The target was a UrcA family protein.

Target sequence: MRPLTLIAVATSIFTSVSAFAQAQPERLEFRDDVPIEVYLSLLAQVAPPARDGAEAYLAAFQSRCGRAMRTVELRRAFAEADGDPTLMAMVRASHQRDAATLQRLAAQVSCPPRS

Starting nanobody (VHH), numbered sequentially along the chain: EVQLLESGGGEVQPGGSLRLSCAASGFTFKDFMMSWYRQAPGKQREWVSTILPNGTTFYAESVKGRFTISRDNAKNTLYLQMSSLRAEDTAVYYCAAHRLTLSPGSDLGLIFDPYWGQGTLVTVKP

The two are predicted to dock like this:
Amino acid sequence: MRPLTLIAVATSIFTSVSAFAQAQPERLEFRDDVPIEVYLSLLAQVAPPARDGAEAYLAAFQSRCGRAMRTVELRRAFAEADGDPTLMAMVRASHQRDAATLQRLAAQVSCPPRS
Amino acid sequence: EVQLLESGGGEVQPGGSLRLSCAASGFTFKDFMMSWYRQAPGKQREWVSTILPNGTTFYAESVKGRFTISRDNAKNTLYLQMSSLRAEDTAVYYCAAHRLTLSPGSDLGLIFDPYWGQGTLVTVKP
């Protein structure tokens, strides 16, 4: 993973306890990432259980955090070194068709500061 | 080593057409998601179009219906057919290759940092 994705946070909510930055994105912020539906379509092609788990994770994130997760955030959550164990557990639960475990894991999705 | 070389840029009148090519080497082309981006003078680079390994295509709203992305896996070449060109399409166009790899030690280890080409200039005359 690129370390540059770990830098300071800008958020629409007051900073959490990990409060790196109160700076918010400006009107001119552009994203280099492909749209999230493109990334999900790639996952569906190369790793279908990862697509299913990622969709559940994104839905939980939106429900718990009140915003859509950006593609770069999902990519980071999949990263081996900096990955989110909750996402990986949701991928496994989705592969096993374990809806009860998947629902329990969805409640554990955290809301990191925007970076 | 990964190399991406764009070509086909040039000057064209409004409403005209151009076909961009991106010759790729140093990786298994058929397994990569390939994209076009562009950067207009004084603006940040923006996404234009993507084609997946299975041929599924996606387009930015500003280019839908006018641009067509395609790939020839036998020639390791990515294409962008541009038609109905407008002044706002003037930009340097970049080819990008996105690697997606599963790590052996985890369920998924994904690398998404693109490799970039050098760019080819498209100028749509007023």
């Amino acid at each position: 993973m690129r370390p540059l994705t770990l830098i300071a946070v800008a958020t629409s909510i007051f900073t959490s306890v990990s409060a790196f930055a109160q700076a918010q994105p400006e009107r001119l912020e552009f994203r280099d990432d492909v749209p999230i539906e493109v990334y999900l379509s790639l996952l569906a092609q190369v790793a279908p259980p990862a697509r299913d788990g990622a969709e559940a994770y994104l839905a939980a994130f939106q429900s718990r955090c009140g915003r859509a997760m950006r593609t770069v955030e999902l990519r980071r959550a999949f990263a081996e070194a900096d990955g989110d164990p909750t996402l990986m557990a949701m991928v496994r639960a989705s592969h096993q068709r374990d809806a009860a475990t998947l629902q329990r894991l969805a409640a554990q999705v955290s809301c990191p500061p925007r970076s | 080593e990964v190399q991406l070389l764009e070509s086909g840029g040039g000057e064209v009148q409004p409403g005209g057409s151009l076909r961009l090519s991106c010759a790729a080497s140093g990786f298994t082309f058929k397994d990569f998601m390939m994209s076009w981006y562009r950067q207009a003078p004084g603006k940040q680079r923006e996404w234009v179009s993507t084609i997946l390994p299975n041929g599924t295509t996606f387009y930015a709203e500003s280019v839908k219906g006018r641009f067509t992305i395609s790939r020839d896996n036998a020639k390791n070449t990515l294409y962008l057919q541009m038609s109905s060109l407008r002044a706002e399409d003037t930009a340097v166009y970049y080819c990008a290759a996105h690697r997606l790899t599963l790590s052996p030690g985890s369920d998924l280890g994904l690398i998404f940092d693109p490799y970039w080409g050098q760019g080819t200039l498209v100028t749509v005359k007023p």

All structures and changes in binding described here were computed predictions, and none was measured in the laboratory.

The first mutant combined H98A and D113W in the binder's CDR3. H98 had grazed target V34, and D113 had formed a salt bridge with target R75. Predicted binding was far weaker than for the starting nanobody, which remained the working design. The mutant could not be placed reliably on the target. Losing the acidic partner of R75 was a plausible cause, although the two mutations were not separated.

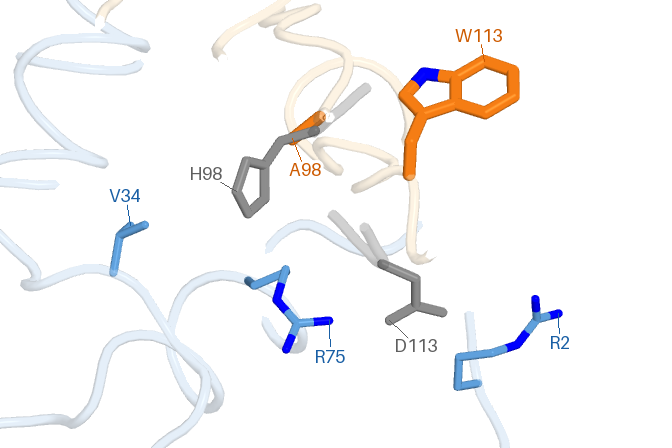
D113W and H98A near target R2, V34 and R75, with old side chains in gray, new ones in orange and target residues in blue. Throughout, dashed lines are the polar contacts of just the one model drawn; the description keeps to bonds found in a majority of the models.

L52F in CDR2 was paired with G105Y in CDR3. L52 had rested against target S41 and L42, while G105 had no lasting contact. Predicted affinity decreased sharply, and no dependable binding geometry emerged. A rigid phenyl ring may have fitted poorly against the target helix, or replacing glycine may have restricted the shape of CDR3.

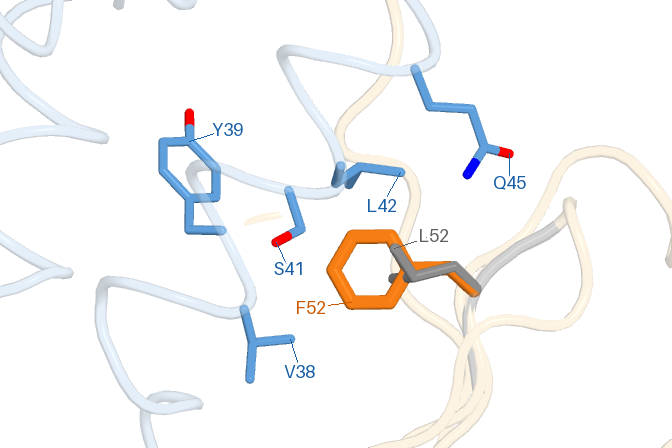
L52F beside target V38, Y39, S41, L42 and Q45.

The next mutant carried L52V and L108I, altering the same CDR2 leucine and a CDR3 leucine that had lightly touched target A47, F78 and M88. It was predicted to bind more weakly, and its contacts were uncertain. Both replacements kept a hydrophobic side chain but moved its branch point nearer the backbone, suggesting that shape or reach mattered at one or both sites.

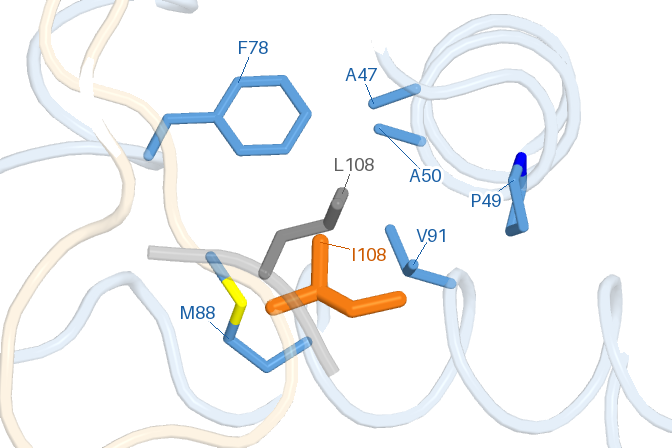
L108I among target A47, P49, A50, F78, M88 and V91.

L52V was then combined with D107F. L52 had lain against target S41 and L42, and D107 in CDR3 had only brushed target R92. The result was a large predicted loss, with no reliable placement. Since the loss exceeded that of the previous L52V mutant, the partner mutation probably mattered, perhaps by removing an acid near the target arginine.

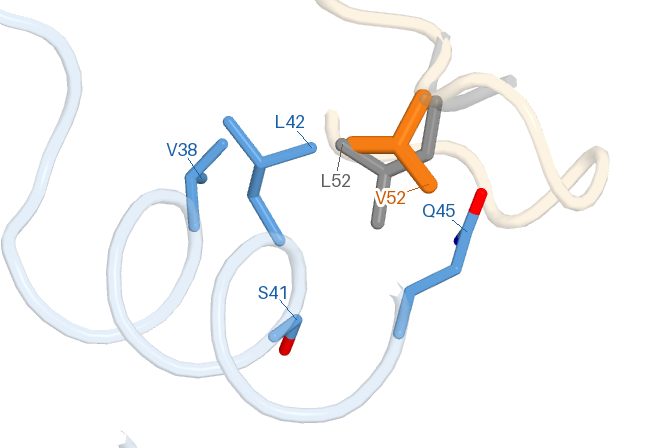
L52V next to target V38, S41, L42 and Q45.

T28A and L108F followed, still on the starting sequence. T28 in CDR1 had no persistent contact, and L108 had just reached target A47, F78 and M88. Predicted binding was stronger, and this mutant became the working design. The binder shifted, bringing F108 against target P49 and V91, while A28 formed no stable contact. The larger ring probably covered this hydrophobic patch better, though its contribution was not isolated.

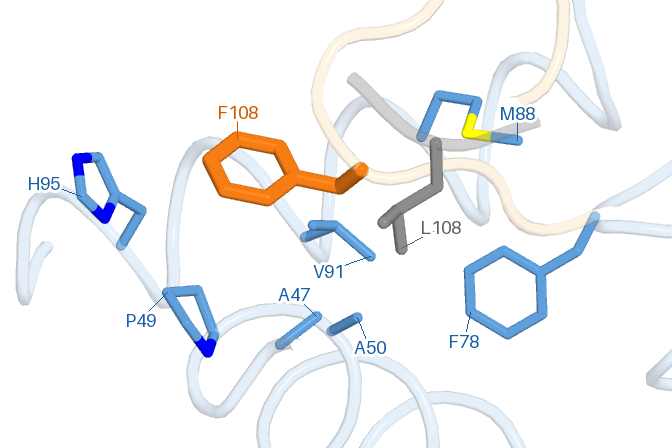
L108F with target residues including P49, F78, M88 and V91.

S35G and T50H changed CDR1 and CDR2 together. S35 had skimmed target V34, and T50 had sat against target V38. Predicted affinity fell steeply, and neither mutation was kept. The complex was too uncertain to assign contacts. Histidine may have been too bulky beside the target valine, and glycine may have loosened the binder's underlying strand.

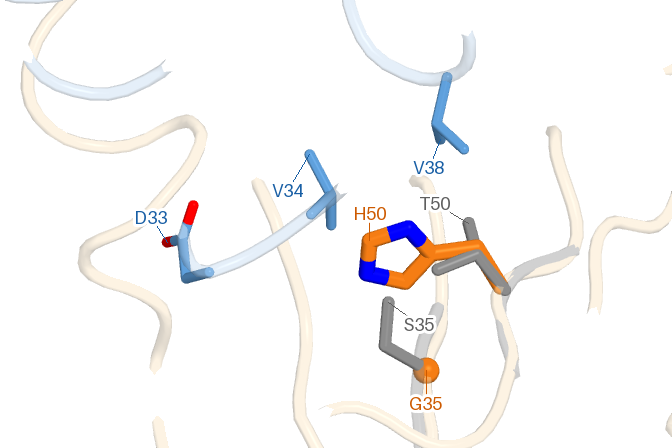
T50H and S35G near target D33, V34 and V38.

H98E was made alone, at the CDR3 histidine that had made marginal contact with target V34. Predicted affinity increased, and the mutation was carried forward. E98 formed a salt bridge with target R75 and a hydrogen bond to target Y39, so a carboxylate appeared to suit both the charged guanidinium and the phenolic hydroxyl. The binder also repositioned, and its W47, L100 and L110 gained packing against target D33, L43 and F78, respectively.

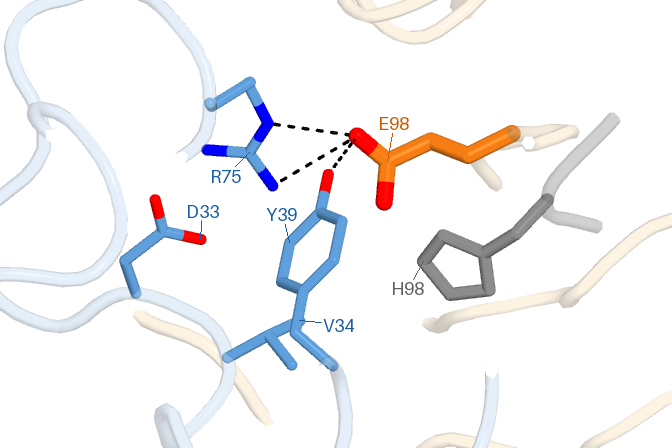
H98E alongside target D33, V34, Y39 and R75.

The next pair was N54P and E98R. N54 in CDR2 had packed against and hydrogen-bonded to target Q45, and E98 had engaged target Y39 and R75. The mutant was predicted to bind much more weakly than the working design and had no well-defined position. Arginine would have put a positive charge near target R75, while proline lacked the amide side chain of asparagine. Either change could have been responsible.

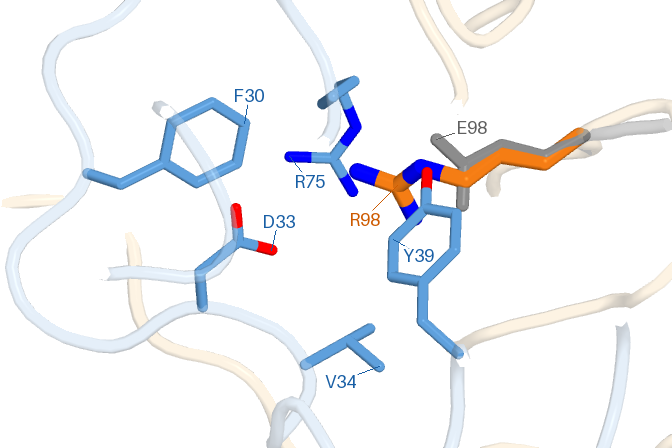
E98R near target F30, D33, V34, Y39 and R75.

F58H in CDR2 came with L110F in CDR3. F58 had leaned on target V38, and L110 on target F78. The combination was expected to hurt binding and was set aside. H58 still met V38, and F110 reached target A47 and A50 as well as F78. The contacts alone did not explain the loss, although histidine may have been a less suitable, more polar neighbor for valine.

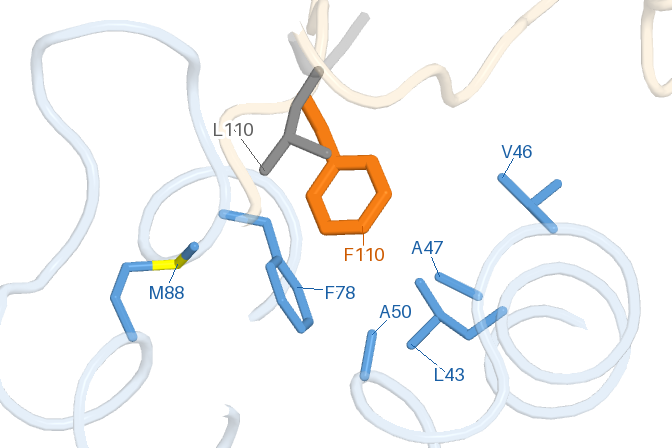
L110F among target L43, V46, A47, A50, F78 and M88.

L52D and F108R introduced charges at two hydrophobic positions. In the working design, L52 had packed against target S41, L42 and Q45, while F108 by then only grazed target M88. Predicted binding was far weaker. R108 formed a salt bridge with target E80, but D52 held no steady contact, and the binder moved, losing the packing of its T50, P53 and N54. Aspartate was probably too costly to bury against the helix, and the new ion pair evidently did not compensate.

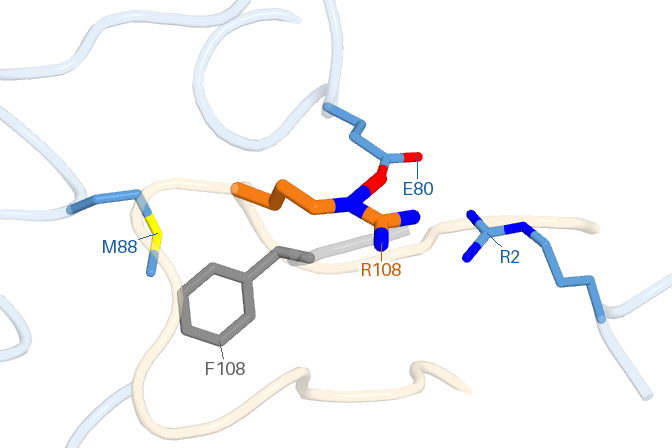
F108R with target R2, E80 and M88.

F58K alone replaced the CDR2 ring that had covered target V38. Predicted affinity decreased, so phenylalanine stayed. K58 still lay against V38, but a flexible, charged chain presumably offered the valine a poorer surface than a flat nonpolar ring. That reading also fitted the earlier mutant containing F58H.

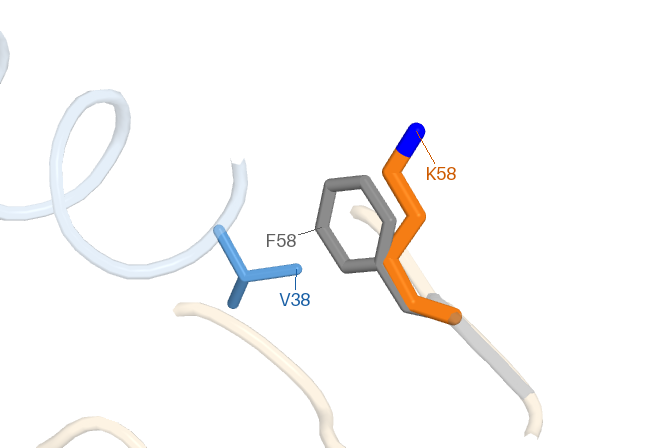
F58K beside target V38.

Another single mutation, L100K, altered the CDR3 leucine that had nestled against target L42 and L43. A large predicted loss followed. The binder shifted, and K100 made only glancing contact with target V46. The two target leucines offered nothing to offset a buried charge, which probably explained why lysine did not take over the packing.

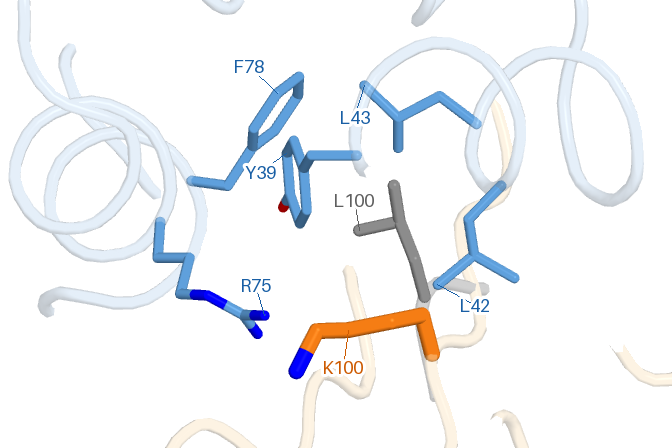
L100K near target Y39, L42, L43, R75 and F78.

L110F appeared again, now with D31N. L110 had contacted target F78, whereas D31 in CDR1 had no regular partner. Predicted binding was essentially unchanged, and the working design was retained. In a shifted complex, F110 packed against target L43, A47, A50 and F78, and its backbone hydrogen-bonded to the backbones of target F78 and E80. Wider contact thus brought no clear benefit. The comparison also hinted that F58H had caused the loss in the earlier L110F pair.

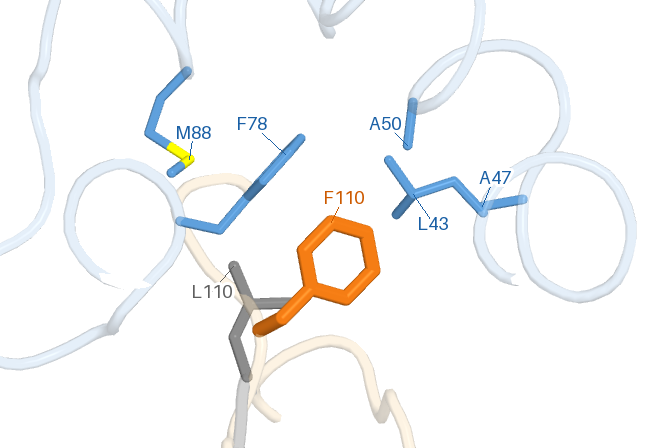
L110F with target L43, A47, A50, F78 and M88.

T50M was combined with F112R. T50 had touched target V38, and F112 in CDR3 had lain against target R75 and F78. Predicted affinity dropped greatly. M50 reached target V34 and V38, but R112 found no stable partner, and the binder's L52, P53 and N54 lost packing against target S41, L42 and Q45 as the complex rearranged. Repulsion from target R75 was one likely factor, and crowding by the longer methionine was another.

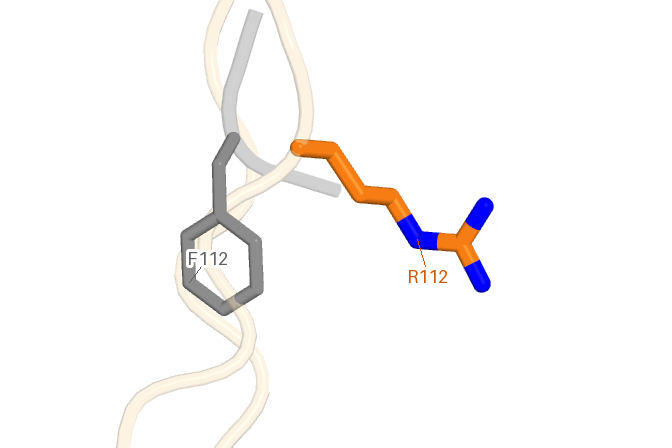
The binder's F112R mutation in close-up.

S35K lengthened the CDR1 residue that had lightly contacted target V34. This mutant was predicted to bind more weakly and was not kept. K35 lay close to target R75, suggesting repulsion between like charges in a region where the acidic binder residue E98 had been favored.

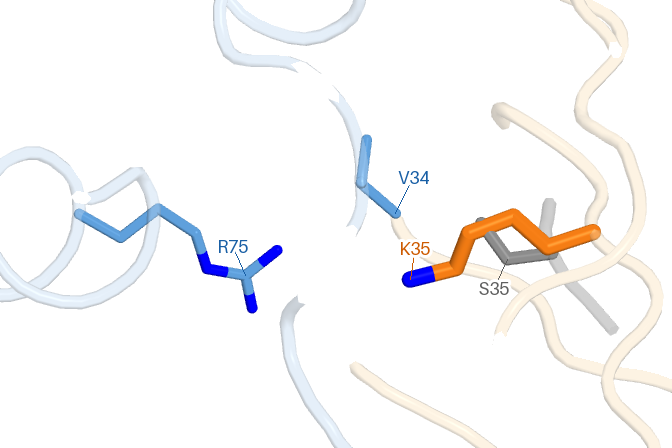
S35K near target V34 and R75.

A28T, restoring the original CDR1 threonine, was paired with G109H in CDR3. Neither A28 nor G109 had made a sustained contact with the target. The pair gave a predicted gain and became the working design. As the binder resettled, H109 hydrogen-bonded to the backbone of target F78 and A79 and packed against target A79, E80 and M88. T28 still had no steady partner, so the histidine was the likelier contributor, although it was not tested alone.

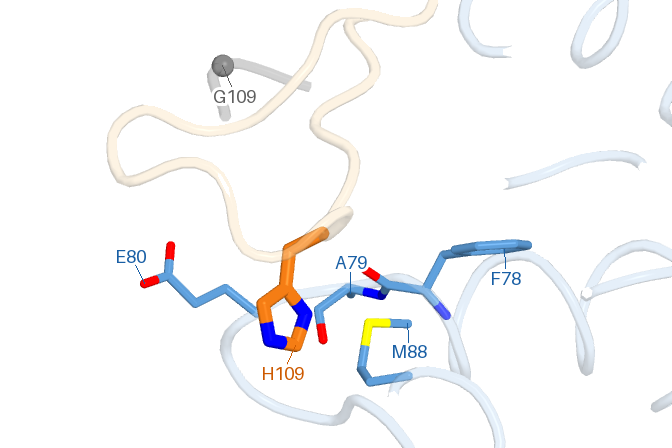
G109H beside target F78, A79, E80 and M88.

This mutant was the best of the series. It differed from the start by H98E, L108F and G109H, had a confidently modelled interface, and was predicted to bind far more tightly.

Final sequence: EVQLLESGGGEVQPGGSLRLSCAASGFTFKDFMMSWYRQAPGKQREWVSTILPNGTTFYAESVKGRFTISRDNAKNTLYLQMSSLRAEDTAVYYCAAERLTLSPGSDFHLIFDPYWGQGTLVTVKP

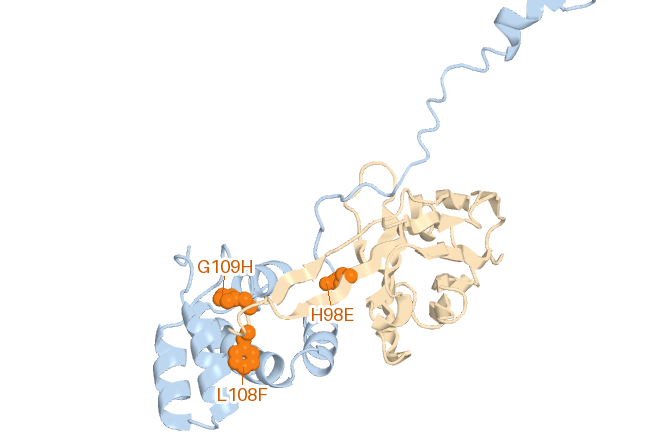
The final complex, with the target in pale blue, the binder in pale orange and the side chains that differ from the start as orange spheres.

Overall, the predictions favored a largely nonpolar cover for the target helix running from V38 to V46. Binder M33, W47, T50, L52, P53, F58 and L100 supplied it, and the amide of N54 added a hydrogen bond to target Q45. Leucine was preferred at binder position 100 and phenylalanine at 58, while paired mutations suggested keeping leucine at 52 and a small residue at 50. Framework residues Y37, W47 and W116 extended the interface over the target loop from L28 to P35.

Around target R75, the predictions favored an acid at binder position 98, with the aromatic F112 packed against the arginine. Further along CDR3, the best design placed an aromatic ring at 108 against target P49 and V91, a histidine able to both pack and hydrogen-bond at 109, and a hydrophobic residue at 110 against target F78. The clearest things to avoid were positive charge near target R75 and charged side chains in place of the hydrophobic ones facing the helix. Added contacts elsewhere did not rescue predicted binding when CDR2 lost packing on that helix.